# Side-chain requirements of a minibinder for a putative viral methyltransferase

The target is a putative methyltransferase from a viral metagenome, possibly a single domain of it: MKLHIGPGTNYLPGWTNVDVFSNIKADLYSSALALPYDRESFDIVYASHVLEHFTRHFVMAALTHWRDLLKPGGVLRLAVPSFEAICKYYTETHDLPGVMGLLHGGQDSFFNTHQVSFDEFTLTKALEQVGFMKVRPWDWHKTDHADYDDYSQAYLPHLKKDTGLLMSLNLEAIK

The starting design is a 79-residue minibinder: MKKEDIIELMMRLGRRAAKLSKDGNKDIIESYDRIYFLASELLDAYDDGEDDEDLEDDFIEQADKFIRKLKRAARRNRQ

Backbone model:
């Protein structure tokens, strides 16, 4: 079984899709902090641009909960805004408006704000602290969801996937 | 109250809310998320070395109100 947390406009066929917003197409409407599934139910848990919406107090609780939903040897696949990429892009362009959404989210509701930032080191450490192993980058081209253009495929300049900078930190780890 | 107890309570409440929710889930989930942010504010105070008894009491009161809301929702689903 495959779990997709926070699909937004990208419902993944063949996955169990869960969102907090009832106006989003999903199989279940629930908080991503505490999903009503049995332990060790999923082979993979995929969350693209969800983790940064938790406050610093609940990031580790979310990761622990998602780990507990995985079978032994299961994969947690994450994508979050890359602070490293944001800094590189800003230093080269000085385009602060262009990275505002990556830094703070949409800000159209309490639930659409970014509360934490990650770089590869800090996200790797968080994953290791909850007991994940083999933390590594993943290539969105080599996934069964590659045709679904979510924020794990977000580049700047906009839509320049061949010449631009990937603005998403894409890490996965094994339970 | 310890930080771990606050986090554990919020996890337990989230599981109960999710279990009871269907198309009317938006109101229950929004209520849960408001308590979640109150919990985060209380945890911020603890990190800063502050013992804010009023904030702690408010969190406990709002959590208790939410528990009663969940119990009422559970009764409606059985009817």

The site consists mostly of loops. Binder helix 1 lies against target Leu33, Pro36, Phe58 and Ala61. Helix 2 runs from target Ser30 and Ser31, past Phe110 and Phe111, to the loop spanning Thr55 to Phe58, where binder Asp44 and Asp47 form salt bridges with target Arg56.

All structures and binding effects are computed, and none is measured experimentally. Each mutant is compared with its parent, the best design up to that point.

## The aromatic loops of the target

L43N is predicted to leave the stability of the complex essentially unchanged. Binder Leu43, on helix 2, rests against target His57 and Phe58, whereas the polar asparagine reaches only His57. The contact with Phe58 thus appears dispensable here. The starting design remains the parent.

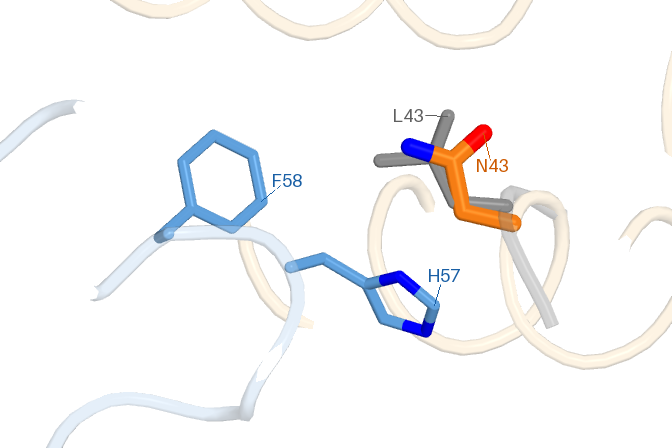
L43N beside target His57 and Phe58, with the old side chain in gray, the new one in orange and target residues in blue. Each close-up shows one of several predicted models, with close polar atoms joined by dashes; the text follows the consensus of the predictions, so the two can differ.

D33L greatly improves predicted binding. Both side chains meet target Phe111 from helix 2, but leucine offers the ring a hydrocarbon surface and probably avoids the cost of desolvating a carboxylate. Binder Arg34 also comes into contact with Phe111. This mutant becomes the parent.

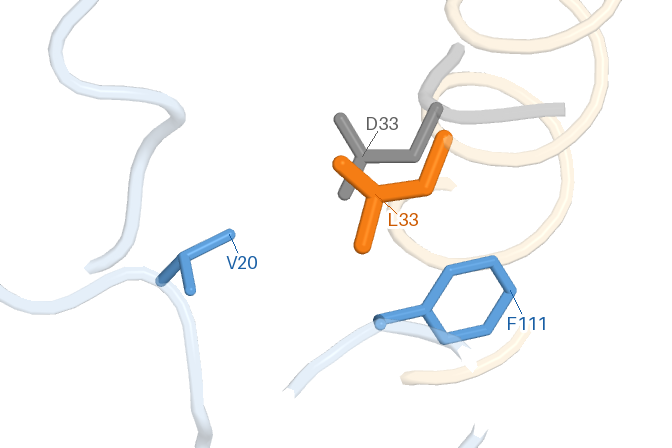
D33L with target Val20 and Phe111.

Computed affinity after L33F stands far below that of the parent. Phenylalanine keeps the contact with target Phe111 and adds Val20, so the contacts alone do not explain the loss. The position may suit a moderate aliphatic group better than a rigid ring, and leucine is retained.

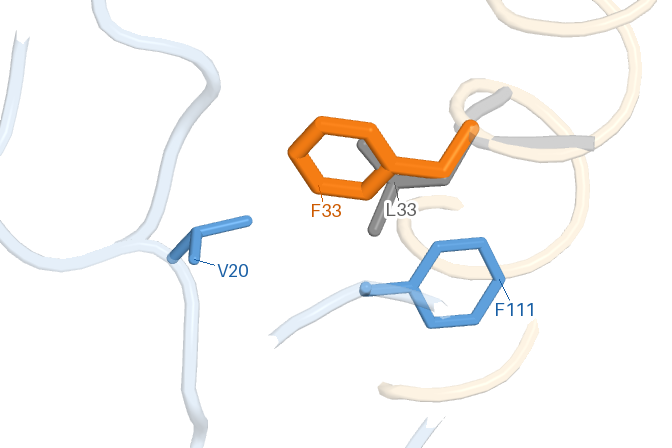
L33F with target Val20 and Phe111.

I7L, on helix 1, destabilizes the modelled complex. Either isomer touches target Phe58, and binder Tyr36 even gains a contact with target Phe54. With no contact lost, the cause is uncertain, although the β-branched shape of isoleucine may fit better.

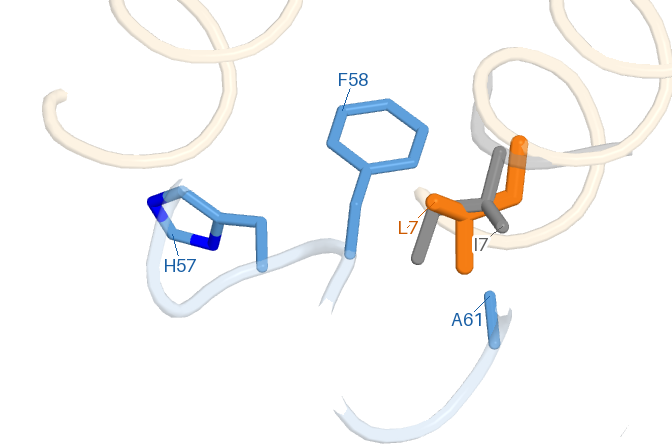
I7L near target His57, Phe58 and Ala61.

Y36E is expected to weaken binding. From the middle of helix 2, Tyr36 spans target Leu33, Thr55 and Phe58 and hydrogen-bonds to the Thr55 backbone. Glutamate keeps only Phe58, and neighboring contacts rearrange. A charged group is presumably a poor substitute for a ring in this largely nonpolar setting.

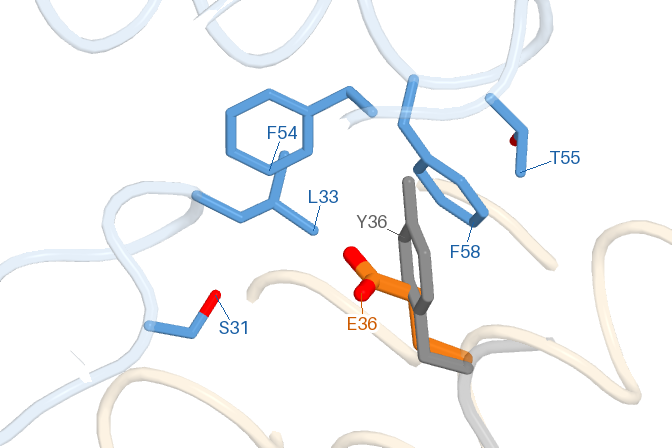
Y36E among target Ser31, Leu33, Phe54, Thr55 and Phe58.

Predicted affinity after I7W falls below that of the parent. Tryptophan preserves the contact with target Phe58 and adds a hydrogen bond to the backbone of target His57, yet the mutant loses ground. As with leucine, shape seems to matter more than added contacts, and binder Ile7 stays.

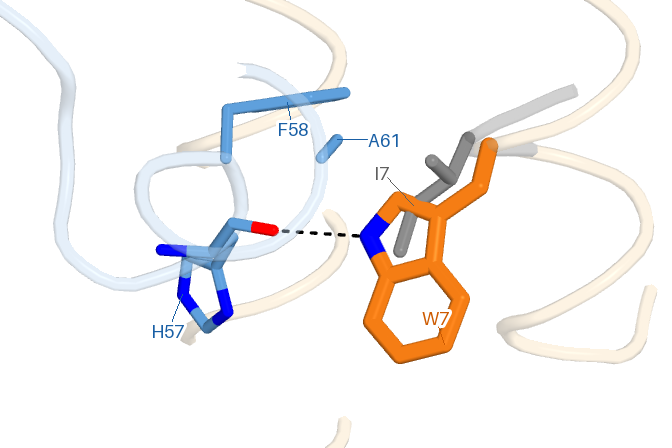
I7W near target His57, Phe58 and Ala61.

F37L leaves the modelled complex about as stable as before. Binder Phe37, on helix 2, touches target Thr55, Phe110, Phe111 and Gln115, while leucine reaches only the two phenylalanines. The broader coverage of the ring apparently adds little. The mutation is not carried forward.

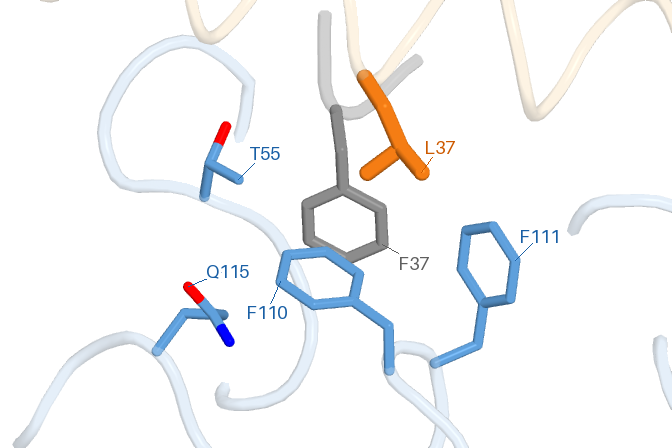
F37L with target Thr55, Phe110, Phe111 and Gln115.

## The Tyr29 strand and the His57 loop of the target

I29F sharply weakens predicted binding. Binder Ile29, early in helix 2, contacts target Val20 in this parent, and phenylalanine lies against target Ser30 instead. Binder Tyr36 also loses its packing against target Thr55, suggesting that the larger side chain disturbs the seating of the helix.

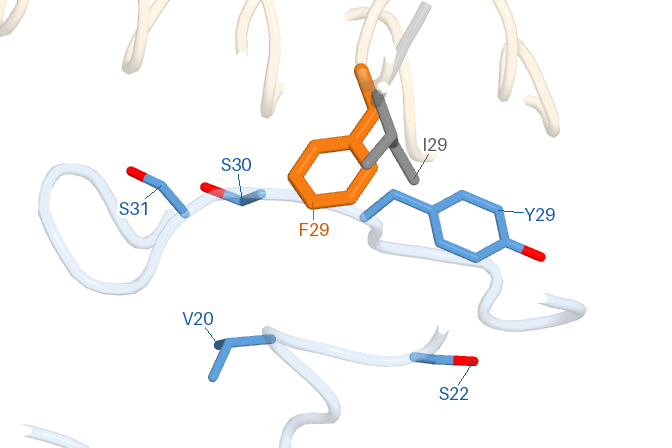
I29F among target Val20, Ser22, Tyr29, Ser30 and Ser31.

With S21W and L43Y together, computed affinity lies far below that of the parent. Binder Ser21, on helix 1, only grazes target Tyr29, whereas tryptophan covers target Val20, Tyr29, Ser30 and Ser31 and hydrogen-bonds to the Val20 backbone. Binder Tyr43 keeps target His57 but loses Phe58. Elsewhere, binder Met11 leaves target Leu33, and binder Asp44 and Asp47 lose, respectively, a backbone hydrogen bond to target His57 and the salt bridge to target Arg56. The added bulk may displace the binder, but neither mutation can be blamed individually.

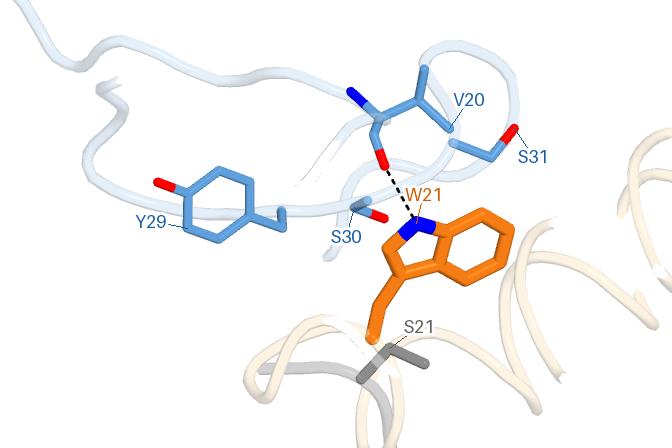
S21W with target Val20, Tyr29, Ser30 and Ser31.

L43H is predicted to destabilize the complex severely. Histidine gains a hydrogen bond to target His57 and gives up Phe58. Since asparagine loses Phe58 without evident penalty in the starting design, a likelier cause is that a ring fits poorly beside His57. Binder Leu43 is kept.

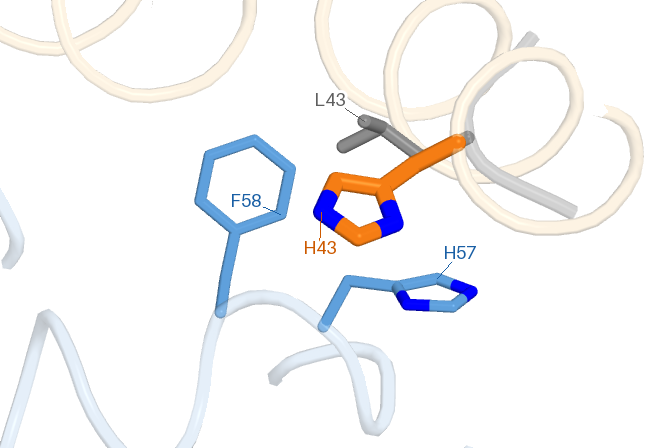
L43H beside target His57 and Phe58.

S40T has no appreciable effect on computed binding. On helix 2, threonine still touches target Thr55 but lacks the hydrogen bond that serine makes there, and it newly reaches target Phe58. These changes and the shifts around them may roughly cancel. The parent is unchanged.

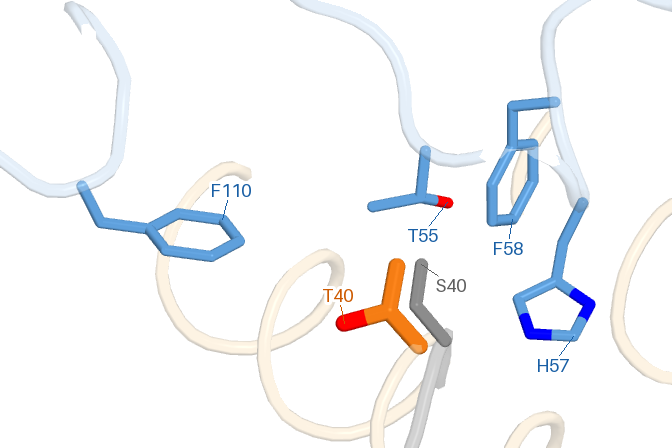
S40T with target Thr55, His57, Phe58 and Phe110.

## Helix 1 and the target's Pro36 loop

Expected affinity after M11V is lower than that of the parent. Binder Met11 extends to target Leu33 and His65, while valine scarcely reaches target Leu33 and Ala34. Binder Arg15 also loses its contact with Ala34. The length of methionine seems necessary to bridge this gap, and it is retained.

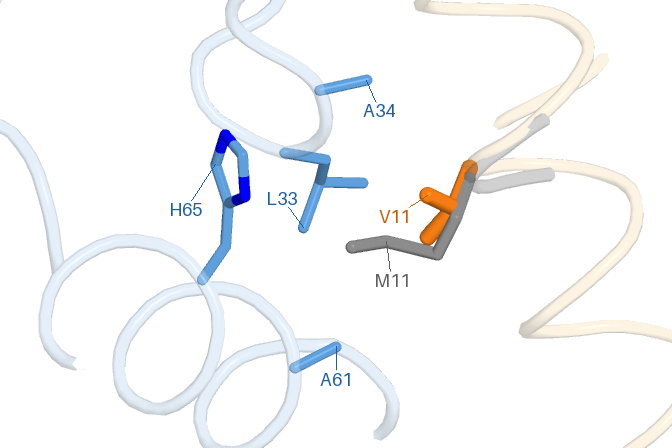
M11V near target Leu33, Ala34, Ala61 and His65.

R15Y stabilizes the modelled complex. Arginine lies against target Ala34, whereas tyrosine rests on target Pro36. Aromatic faces often pair favorably with proline rings, which plausibly accounts for the gain. The new parent carries D33L and R15Y.

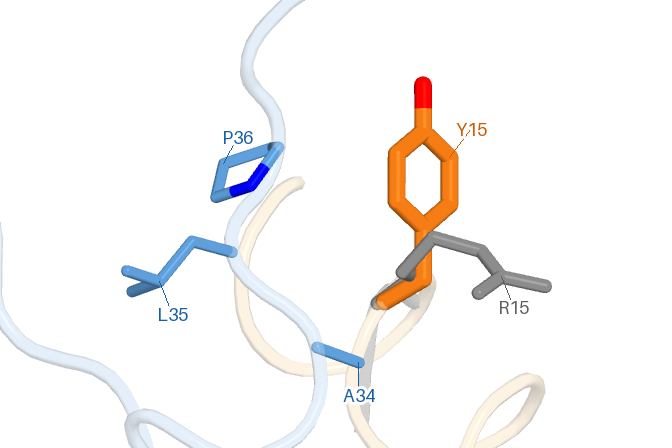
R15Y beside target Ala34, Leu35 and Pro36.

## The shared face of the two helices

I29F, made in this new background, again greatly weakens predicted binding. Isoleucine here touches target Tyr29, and phenylalanine moves to target Ser30 and Ser31. Binder Glu30, Leu33 and Tyr36 lose packing against target Phe111, Val20 and Thr55, respectively, again consistent with a ring unsettling helix 2.

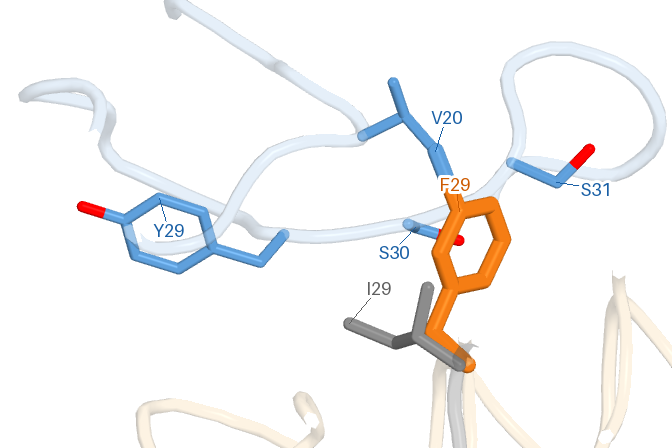
I29F among target Val20, Tyr29, Ser30 and Ser31.

Computed affinity after F37E stands above that of the parent. Glutamate keeps only target Phe110 among the partners of phenylalanine, while binder Tyr36 exchanges packing on target Thr55 for Phe110 and Phe111. Together with the neutral leucine result, this suggests that position 37 needs no ring. The gain may come from the altered packing of Tyr36, although a similar shift brings no net benefit in S40T. F37E joins the parent.

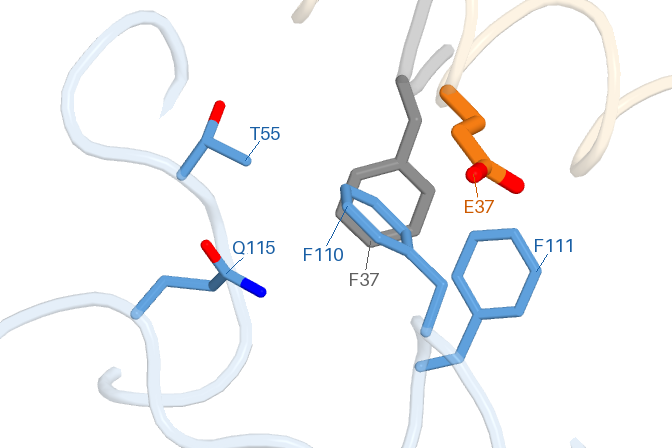
F37E with target Thr55, Phe110, Phe111 and Gln115.

G14L strongly destabilizes the predicted complex. Binder Gly14, on helix 1, sits at the edge of contact with target Ala34. Leucine reaches target Leu33, but binder Tyr15 loses target Leu35 and Pro36, and binder Ser21 loses a hydrogen bond to the backbone of target Tyr29. The side chain probably wedges the helix away, and glycine stays.

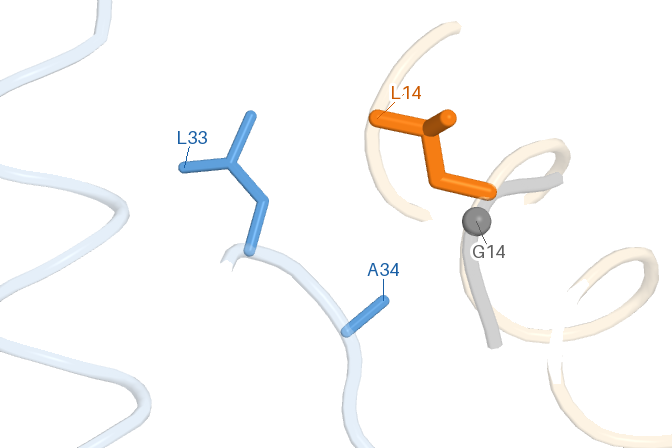
G14L beside target Leu33 and Ala34.

Y32F and S40N, both on helix 2, together improve predicted binding. Binder Phe32 keeps the contact with target Ser31 without the hydroxyl. Binder Asn40 preserves a hydrogen bond to target Thr55 and extends to target Phe58 and Phe110, although binder Tyr36 loses its bond to the Thr55 backbone. Fuller packing may contribute, but neither mutation is tested alone. Both are carried forward.

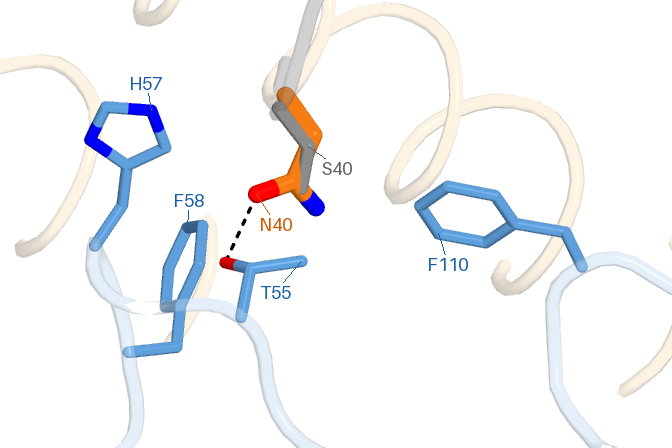
S40N with target Thr55, His57, Phe58 and Phe110.

## The interface as a whole

The best design combines R15Y, Y32F, D33L, F37E and S40N. It is predicted to bind far better than the starting design, and its interface is modelled with confidence.

Its sequence is: MKKEDIIELMMRLGYRAAKLSKDGNKDIIESFLRIYELANELLDAYDDGEDDEDLEDDFIEQADKFIRKLKRAARRNRQ

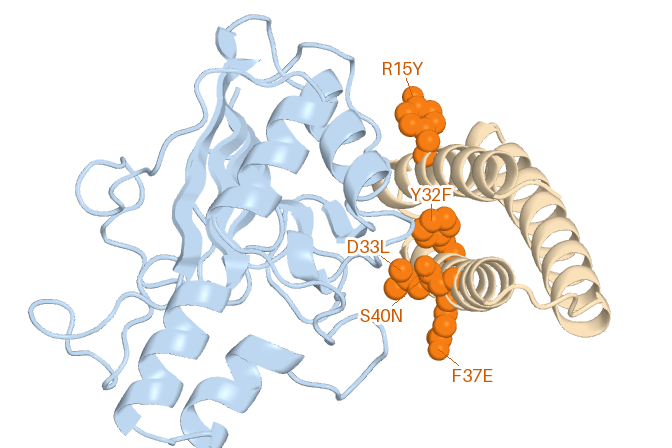
The final complex, with the target in pale blue, the binder in pale orange and the side chains that differ from the start as orange spheres.

On helix 2, the predictions favor a medium-sized aliphatic residue at position 33 against target Phe111, where leucine far surpasses aspartate and phenylalanine. They also favor tyrosine over glutamate at 36, amid target Leu33, Phe58, Phe110 and Phe111, yet glutamate over phenylalanine at 37. Binder Phe32 and Asn40 are favored as a pair. Binder Asp44 and Asp47 retain their salt bridges to target Arg56 in the final model, though neither is tested by mutation.

On helix 1, the predictions favor isoleucine at 7 against target Phe58, a long, flexible methionine at 11 against target Leu33, and an aromatic residue at 15 against target Pro36. They argue against bulk at binder Gly14, against rings at binder positions 7, 29, 33 and 43, and against combining S21W with L43Y. In these models, a larger side chain often adds local contacts while worsening the fit of the binder as a whole.